Scientist: The target is the HTH-type transcriptional regulator Xre from Bacillota: MENVIIAKRLVELRGVRTQKEVAESLGISISALSMYEIGQRIPRDEVKIKIAKYYGKSVQDIFFKQ

The starting nanobody, numbered sequentially, is: QVQLVETGGGLVQAGGSLRLSCVASGGSVYDMNMGWFRQAPGKERDFVAGIRRYSGSTYYQDSVKGRFTISRDNAKNTVYLQMNSLKPEDTAVYYCKAAYVDKYDPNILRDVWGRGTLVTVSS

Predicted structure:
């Protein structure tokens, strides 16, 4: 399941930061970030780019690497 | 239970340096995401610096990049925050935080906070 792998990567990247802090920096709701991090939803491409930039990773490494 | 104790806070003049220590018990700093937050009077608690479990890769709030360095010593089960080029706006209570997966249930995420140590930077 692609979204479970993505979810685990997102939780690890967030590390010690709170969901609130990260969601605010990304301009998304806390519940949207929570859904990404529990594997209930994959972000749209626009949001993928914001997430990758925020964490200093490529979109490929987060969302498309197996 | 994981417990965190911060030390090293104090009064320092602007431009000075200070090193904070966070000693963990009940868990290994290697196995936990560790970090520092700070809370100035009347403000919310803000992220300062983090160090990732296992890899030890570090990440910082933009306002402290180049001035602060987080590190860990696995043998002493301690995380440090080296603060250089201190400014009055760095005045805050500094809190150590651990974030980890529960030992028995991998679906449970736990956050643990220290009690904080006061840093006052005088102009």
């Amino acid at each position: 399941m692609e979204n479970v792998i993505i979810a685990k990567r997102l939780v690890e990247l967030r590390g010690v930061r709170t969901q609130k802090e990260v969601a605010e920096s990304l301009g998304i709701s806390i519940s949207a970030l929570s859904m990404y991090e529990i594997g209930q939803r994959i972000p749209r491409d626009e949001v993928k780019i914001k997430i990758a930039k925020y964490y200093g990773k490529s979109v490929q490494d987060i969302f498309f690497k197996q | 239970q994981v417990q965190l104790v911060e030390t090293g806070g104090g009064l320092v003049q602007a431009g000075g340096s200070l090193r904070l220590s966070c000693v963990a018990s009940g868990g290994s700093v290697y196995d936990m995401n560790m970090g520092w937050f700070r809370q100035a009077p009347g403000k919310e608690r803000d992220f300062v610096a983090g160090i990732r479990r296992y890899s030890g890769s570090t990440y910082y709030q933009d306002s402290v990049k180049g001035r602060f360095t987080i590190s860990r010593d696995n043998a002493k089960n301690t995380v440090y925050l080296q603060m250089n080029s201190l400014k009055p706006e760095d005045t805050a209570v500094y809190y150590c935080k651990a974030a980890y997966v529960d030992k028995y249930d991998p679906n449970i995420l736990r956050d643990v906070w220290g009690r904080g140590t006061l840093v006052t930077v005088s102009s």

Colleague: Every structure and effect on binding here is a model's prediction, untested by any assay.

Scientist: Binder S28 in CDR1 has no stable target contact, and A99 in CDR3 grazes target G15 and V16. How does S28T+A99V alter recognition?

Colleague: Predicted recognition improves, and this variant becomes the reference. T28 stays uninvolved, while V99 packs against V16 and binder K97 stops doing so. The larger hydrophobic side chain may help, though the pair alone cannot assign credit.

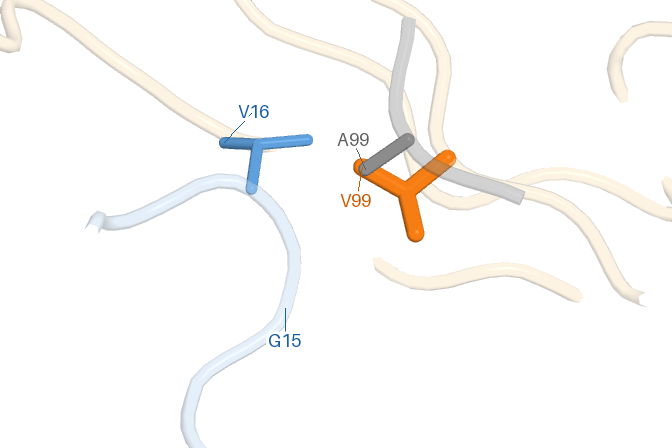
A99V beside target G15 and V16, with the old side chain gray, the new one orange and target residues blue. Here and below, any dashes link polar atoms that lie close in one sampled model; the description keeps to bonds found in a majority of the models.

Scientist: Binder G50 in CDR2 just brushes target V16. Would G50R disrupt binding?

Colleague: Yes, severe disruption is predicted, with no reliable bound arrangement. Arginine probably cannot fit where glycine leaves room for V16.

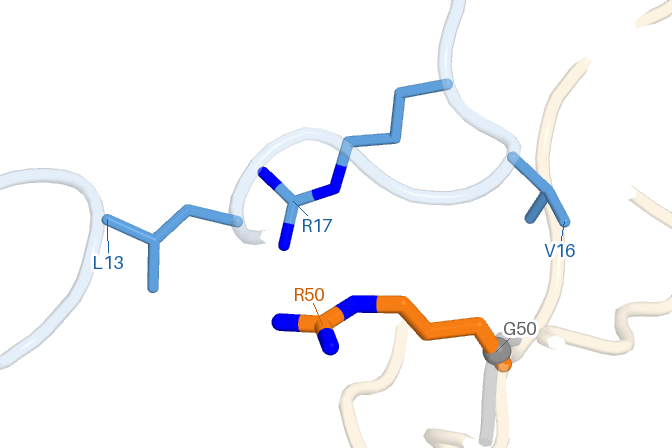
G50R with target L13, V16 and R17.

Scientist: Binder Y59 in CDR2 hydrogen-bonds to the target's V16 backbone and packs against V16 and R17. Could Y59G give a tighter hold?

Colleague: No, the modelled hold is far looser, and the binder cannot be placed with confidence. Glycine removes both the ring and the hydroxyl, presumably the basis of those contacts.

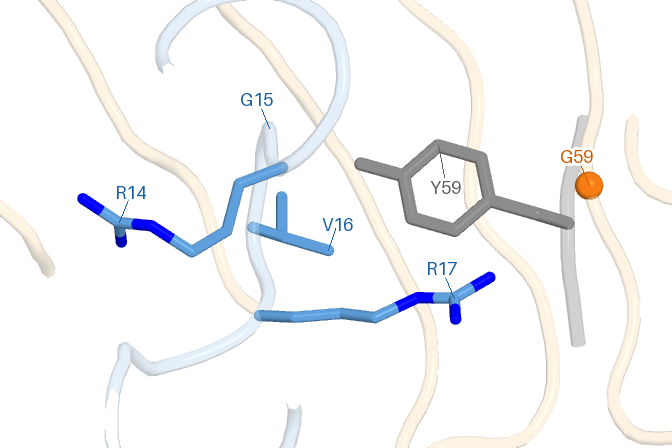
Y59G with target R14 through R17.

Scientist: Binder G35 in CDR1 lightly touches target V16. Verdict on G35S?

Colleague: Strongly detrimental in the predictions, which find no convincing complex. Even serine may overfill the space beside V16.

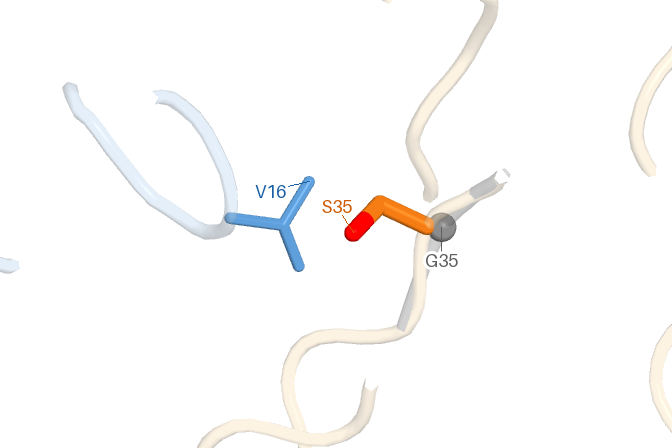
G35S, overlaid on the reference pose, near target V16.

Scientist: How does G35E, at that same glycine beside V16, alter recognition?

Colleague: Computed recognition worsens sharply, again without a trustworthy docking position. Glutamate adds bulk and charge near a hydrophobic side chain, but serine's result suggests size is trouble enough.

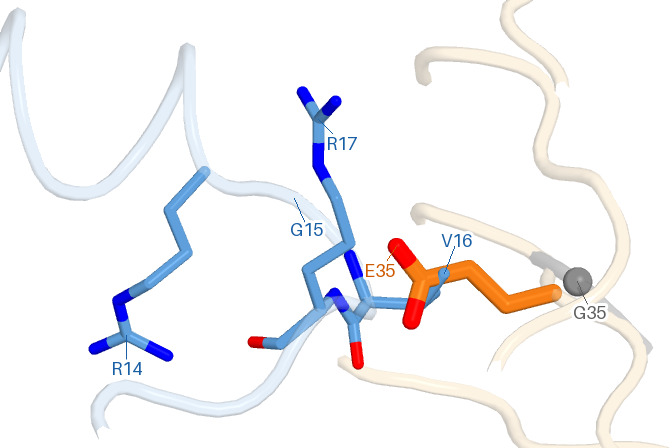
G35E, overlaid on the reference pose, with target R14 through R17.

Scientist: Binder R53 in CDR2 lies against target E12 and forms a salt bridge with it. Would R53H disrupt binding?

Colleague: Yes, predicted binding suffers greatly. H53 hydrogen-bonds to E12 through both backbone and side chain, but the salt bridge disappears, as does another between binder framework E44 and target K20. A shorter, mostly neutral histidine seems a poor substitute for arginine's charge.

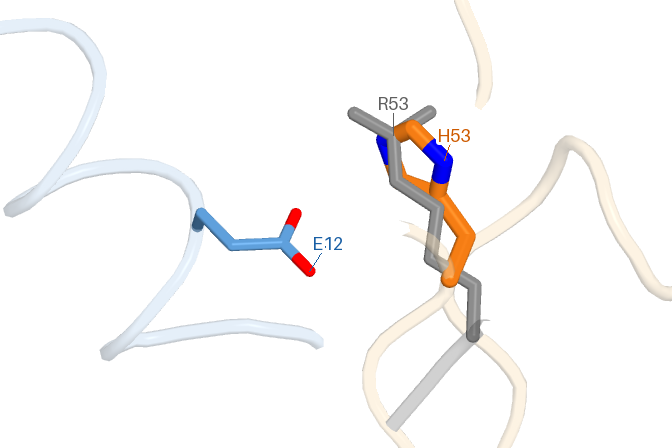
R53H facing target E12.

Scientist: Binder V99 rests against target V16. Could reverting it with V99A tighten the hold?

Colleague: No, a looser hold is expected. Alanine still contacts V16, but probably covers less of it. Since T28 remains, this isolates a benefit from valine, which the reference keeps.

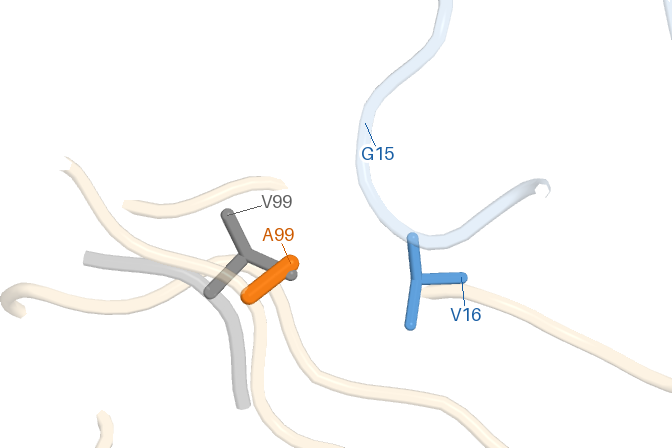
V99A beside target G15 and V16.

Scientist: Back to binder Y59, with its V16 backbone bond and its packing on V16 and R17. Verdict on Y59K?

Colleague: Highly detrimental by prediction, leaving the binder's placement uncertain. Lysine lacks the flat ring, and its positive charge may also sit badly near target R17.

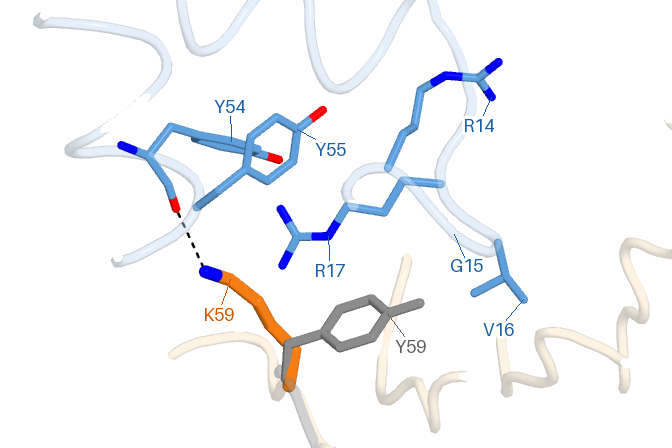
Y59K with target R14 through R17, Y54 and Y55.

Scientist: Binder N33 in CDR1 packs against target G15. How does N33H alter recognition?

Colleague: Modelled recognition improves, making this the new reference. H33 retains the G15 contact and also reaches target E12. Its ring plausibly covers more surface while remaining polar enough for a neighbouring glutamate.

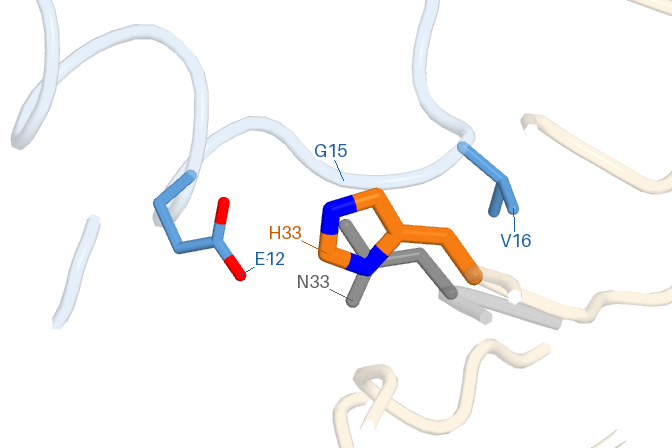
N33H with target E12, G15 and V16.

Scientist: Binder Y59 still bonds to the V16 backbone and leans on V16 and R17. Would Y59S disrupt binding?

Colleague: Yes, and heavily, according to the model. S59 only skims R17, and binder H33 loses its packing on E12. Binder R52 also no longer sits near the like-charged R17, evidently without compensating. Serine has a hydroxyl but probably lacks the reach to use it.

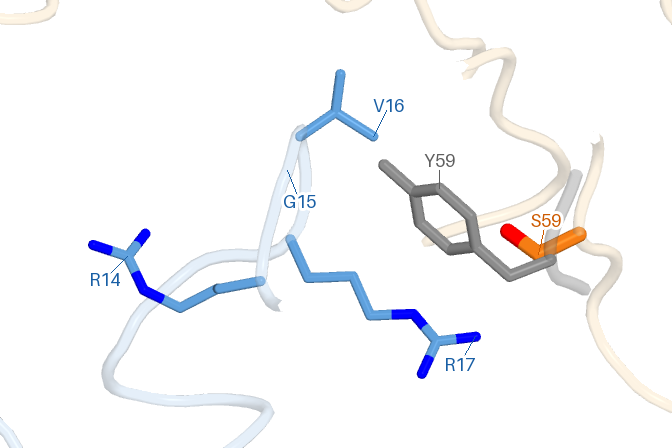
Y59S with target R14 through R17.

Scientist: Binder Y59 and V99 both pack on target V16, with Y59 adding its backbone bond and R17 contact. Could Y59F+V99I give a tighter hold?

Colleague: No, the predicted hold is much looser. Both replacements keep the packing, but phenylalanine has no hydroxyl and the hydrogen bond is gone. That loss could explain it, as could crowding by isoleucine; this variant cannot separate them.

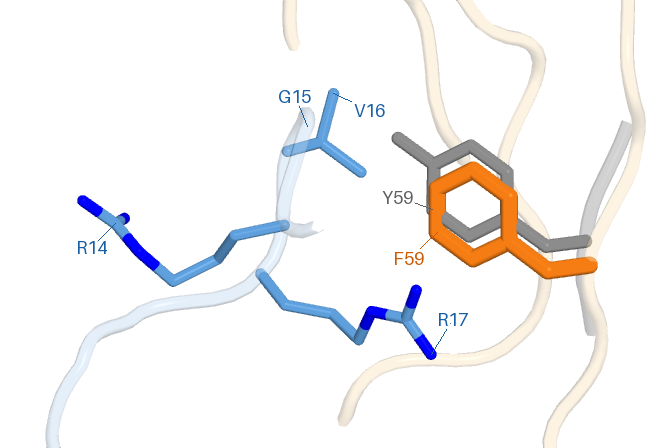
Y59F with target R14 through R17.

Scientist: Verdict on Y59Q, replacing that same binder contact with V16 and R17?

Colleague: Detrimental in the predictions, though less so than the other replacements here. Q59 packs against R17 but loses both interactions with V16. Tyrosine seems to suit this site because it combines a broad ring with a well-placed hydrogen-bond donor.

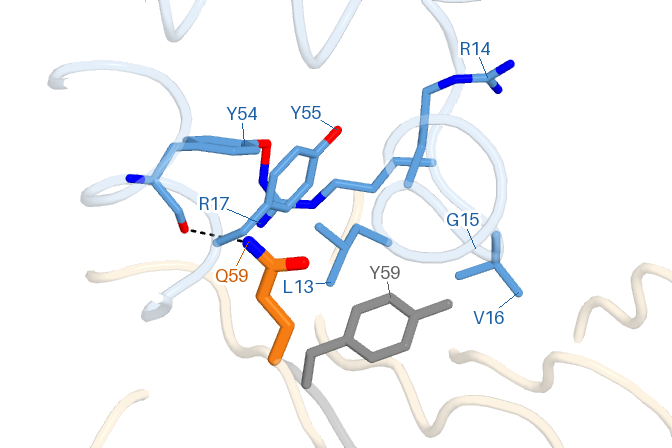
Y59Q with target L13 through R17, Y54 and Y55.

Scientist: Binder G35 still makes its faint contact with target V16. How does G35R alter recognition?

Colleague: Predicted recognition is far worse, and no dependable complex emerges. Small, acidic and basic side chains all fare badly here, pointing to a shortage of space.

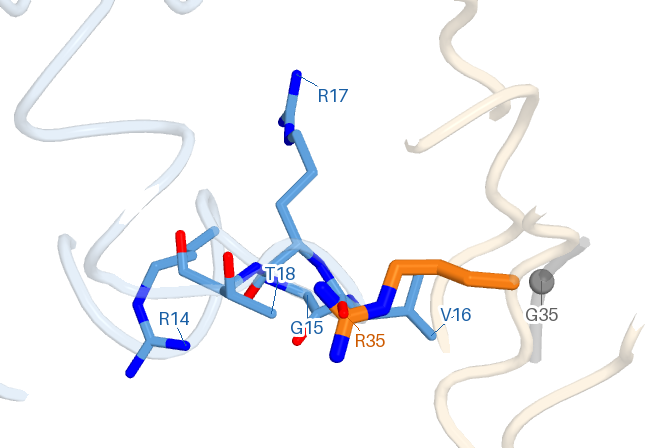
G35R, overlaid on the reference pose, with target R14 through T18.

Scientist: Binder R52 in CDR2 hydrogen-bonds to the backbone of target E12 and L13, packs on L13, and lies near the similarly charged R17. Would R52Y disrupt binding?

Colleague: No, it enhances predicted binding and becomes the reference. Y52 gives up the E12 bond but keeps both L13 interactions, adds packing on G15, and hydrogen-bonds to R17. Trading a likely repulsion for a hydrogen bond, with a ring against the target's loop, may explain the gain.

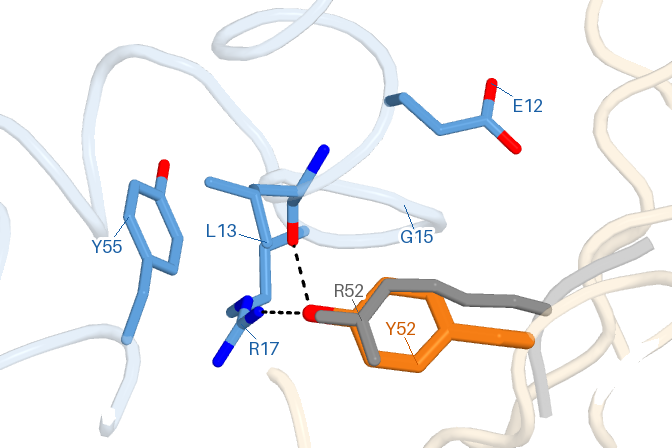
R52Y with target E12, L13, G15, R17 and Y55.

Scientist: Binder R53 pairs with the charge of target E12, while N107 in CDR3 grazes target K8. Could R53N+N107G tighten the hold?

Colleague: No, the computed hold is far looser. N53 hardly reaches E12, G107 has no lasting target contact, and binder H33 stops packing on E12. Losing the salt bridge is the likelier cause, given R53H, but N107G may contribute.

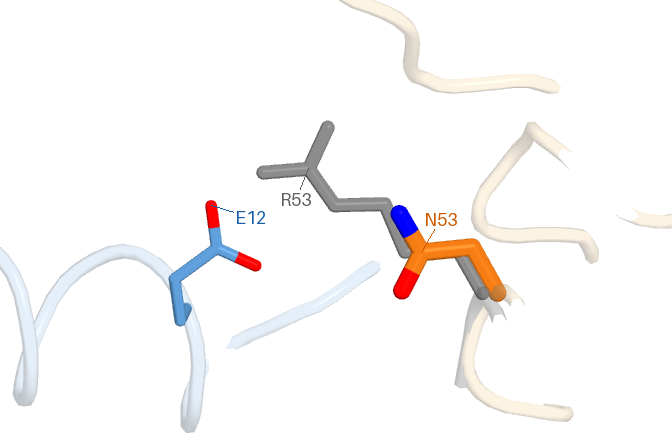
R53N facing target E12.

Scientist: Binder M34 in CDR1 has only a marginal contact with target V16. Verdict on M34S?

Colleague: Neutral in the predictions, so the reference keeps methionine. S34 touches V16 just as lightly, suggesting that this side chain does little at the interface.

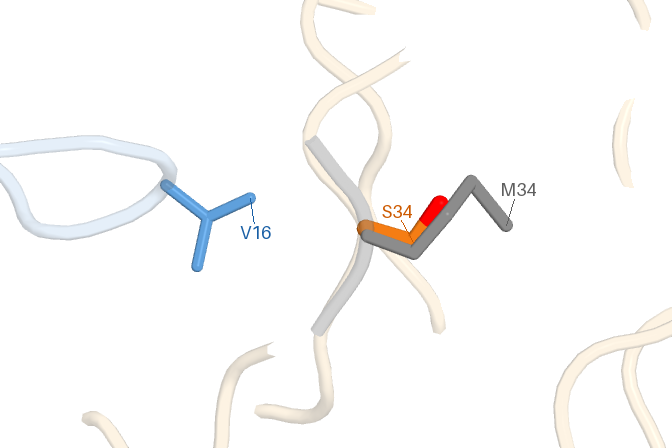
M34S near target V16.

Scientist: With Y52 now in the reference, how does G35R, at the binder glycine brushing V16, alter recognition?

Colleague: Modelled recognition again worsens greatly, with no credible bound position. The change at binder position 52 apparently makes no room for arginine here.

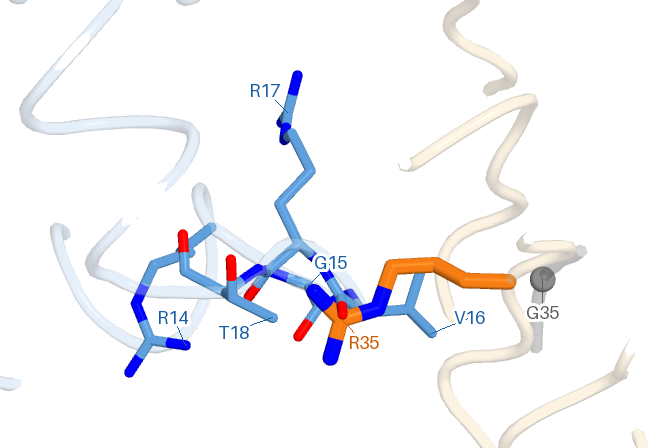
G35R, overlaid on the reference pose, with target R14 through T18.

Scientist: Would M34W, at the binder methionine that skims V16, disrupt binding?

Colleague: Yes, predicted binding weakens. W34 still scarcely touches V16, and binder K97 gains packing there, so the contacts do not explain the decline. Position 34 usually faces a nanobody's core, where tryptophan might be too bulky.

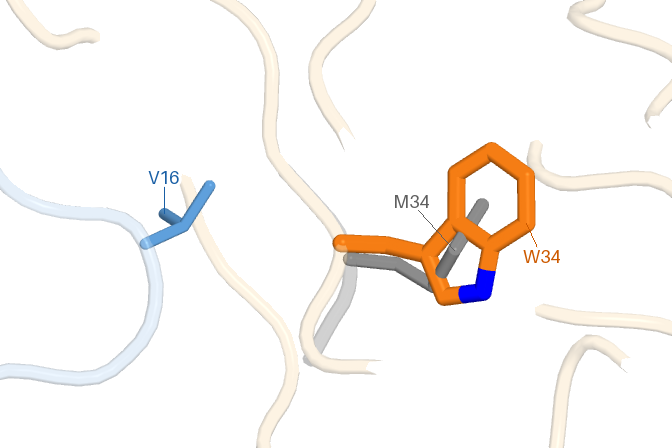
M34W near target V16.

Scientist: Which design comes out best overall?

Colleague: The one carrying S28T+N33H+R52Y+A99V. Its predicted binding is far better than the starting nanobody's, and its interface is modelled with confidence.

Its sequence is: QVQLVETGGGLVQAGGSLRLSCVASGGTVYDMHMGWFRQAPGKERDFVAGIYRYSGSTYYQDSVKGRFTISRDNAKNTVYLQMNSLKPEDTAVYYCKAVYVDKYDPNILRDVWGRGTLVTVSS

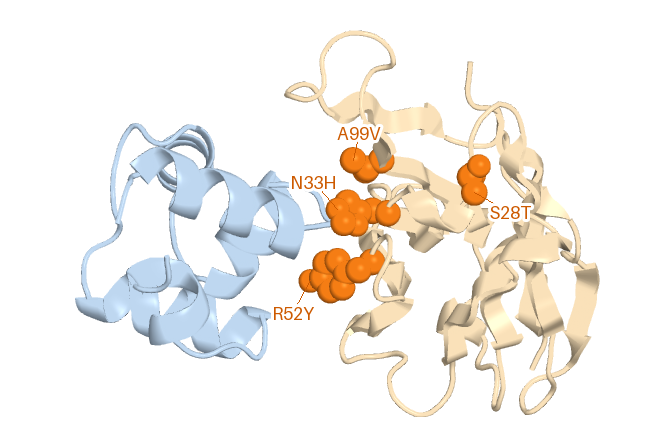
The whole final complex, with the target pale blue, the binder pale orange and side chains that differ from the start as orange spheres.

Scientist: What does this target want from a binder?

Colleague: The predictions favor a close fit around the target's loop from G15 to T18, centred on V16. Binder F37, F47, Y59 and V99 supply hydrophobic packing on V16, while Y59 and K97 hydrogen-bond to its backbone. Position 59 does best as tyrosine, and 99 prefers valine to alanine. The framework phenylalanines and K97 are never mutated, so their roles rest on modelled contacts alone.

Around that centre, the predictions favor rings that can also hydrogen-bond: binder H33 meets target E12 and G15, and Y52 meets L13, G15 and R17. Opposite charges complete the interface, with binder R53 pairing with target E12 and binder E44 with target K20.

They argue against replacing binder G35 or G50, where there appears to be little room, and against tryptophan at 34. They also disfavor giving up the arginine at 53 or the tyrosine at 59, and placing positive charge close to target R17.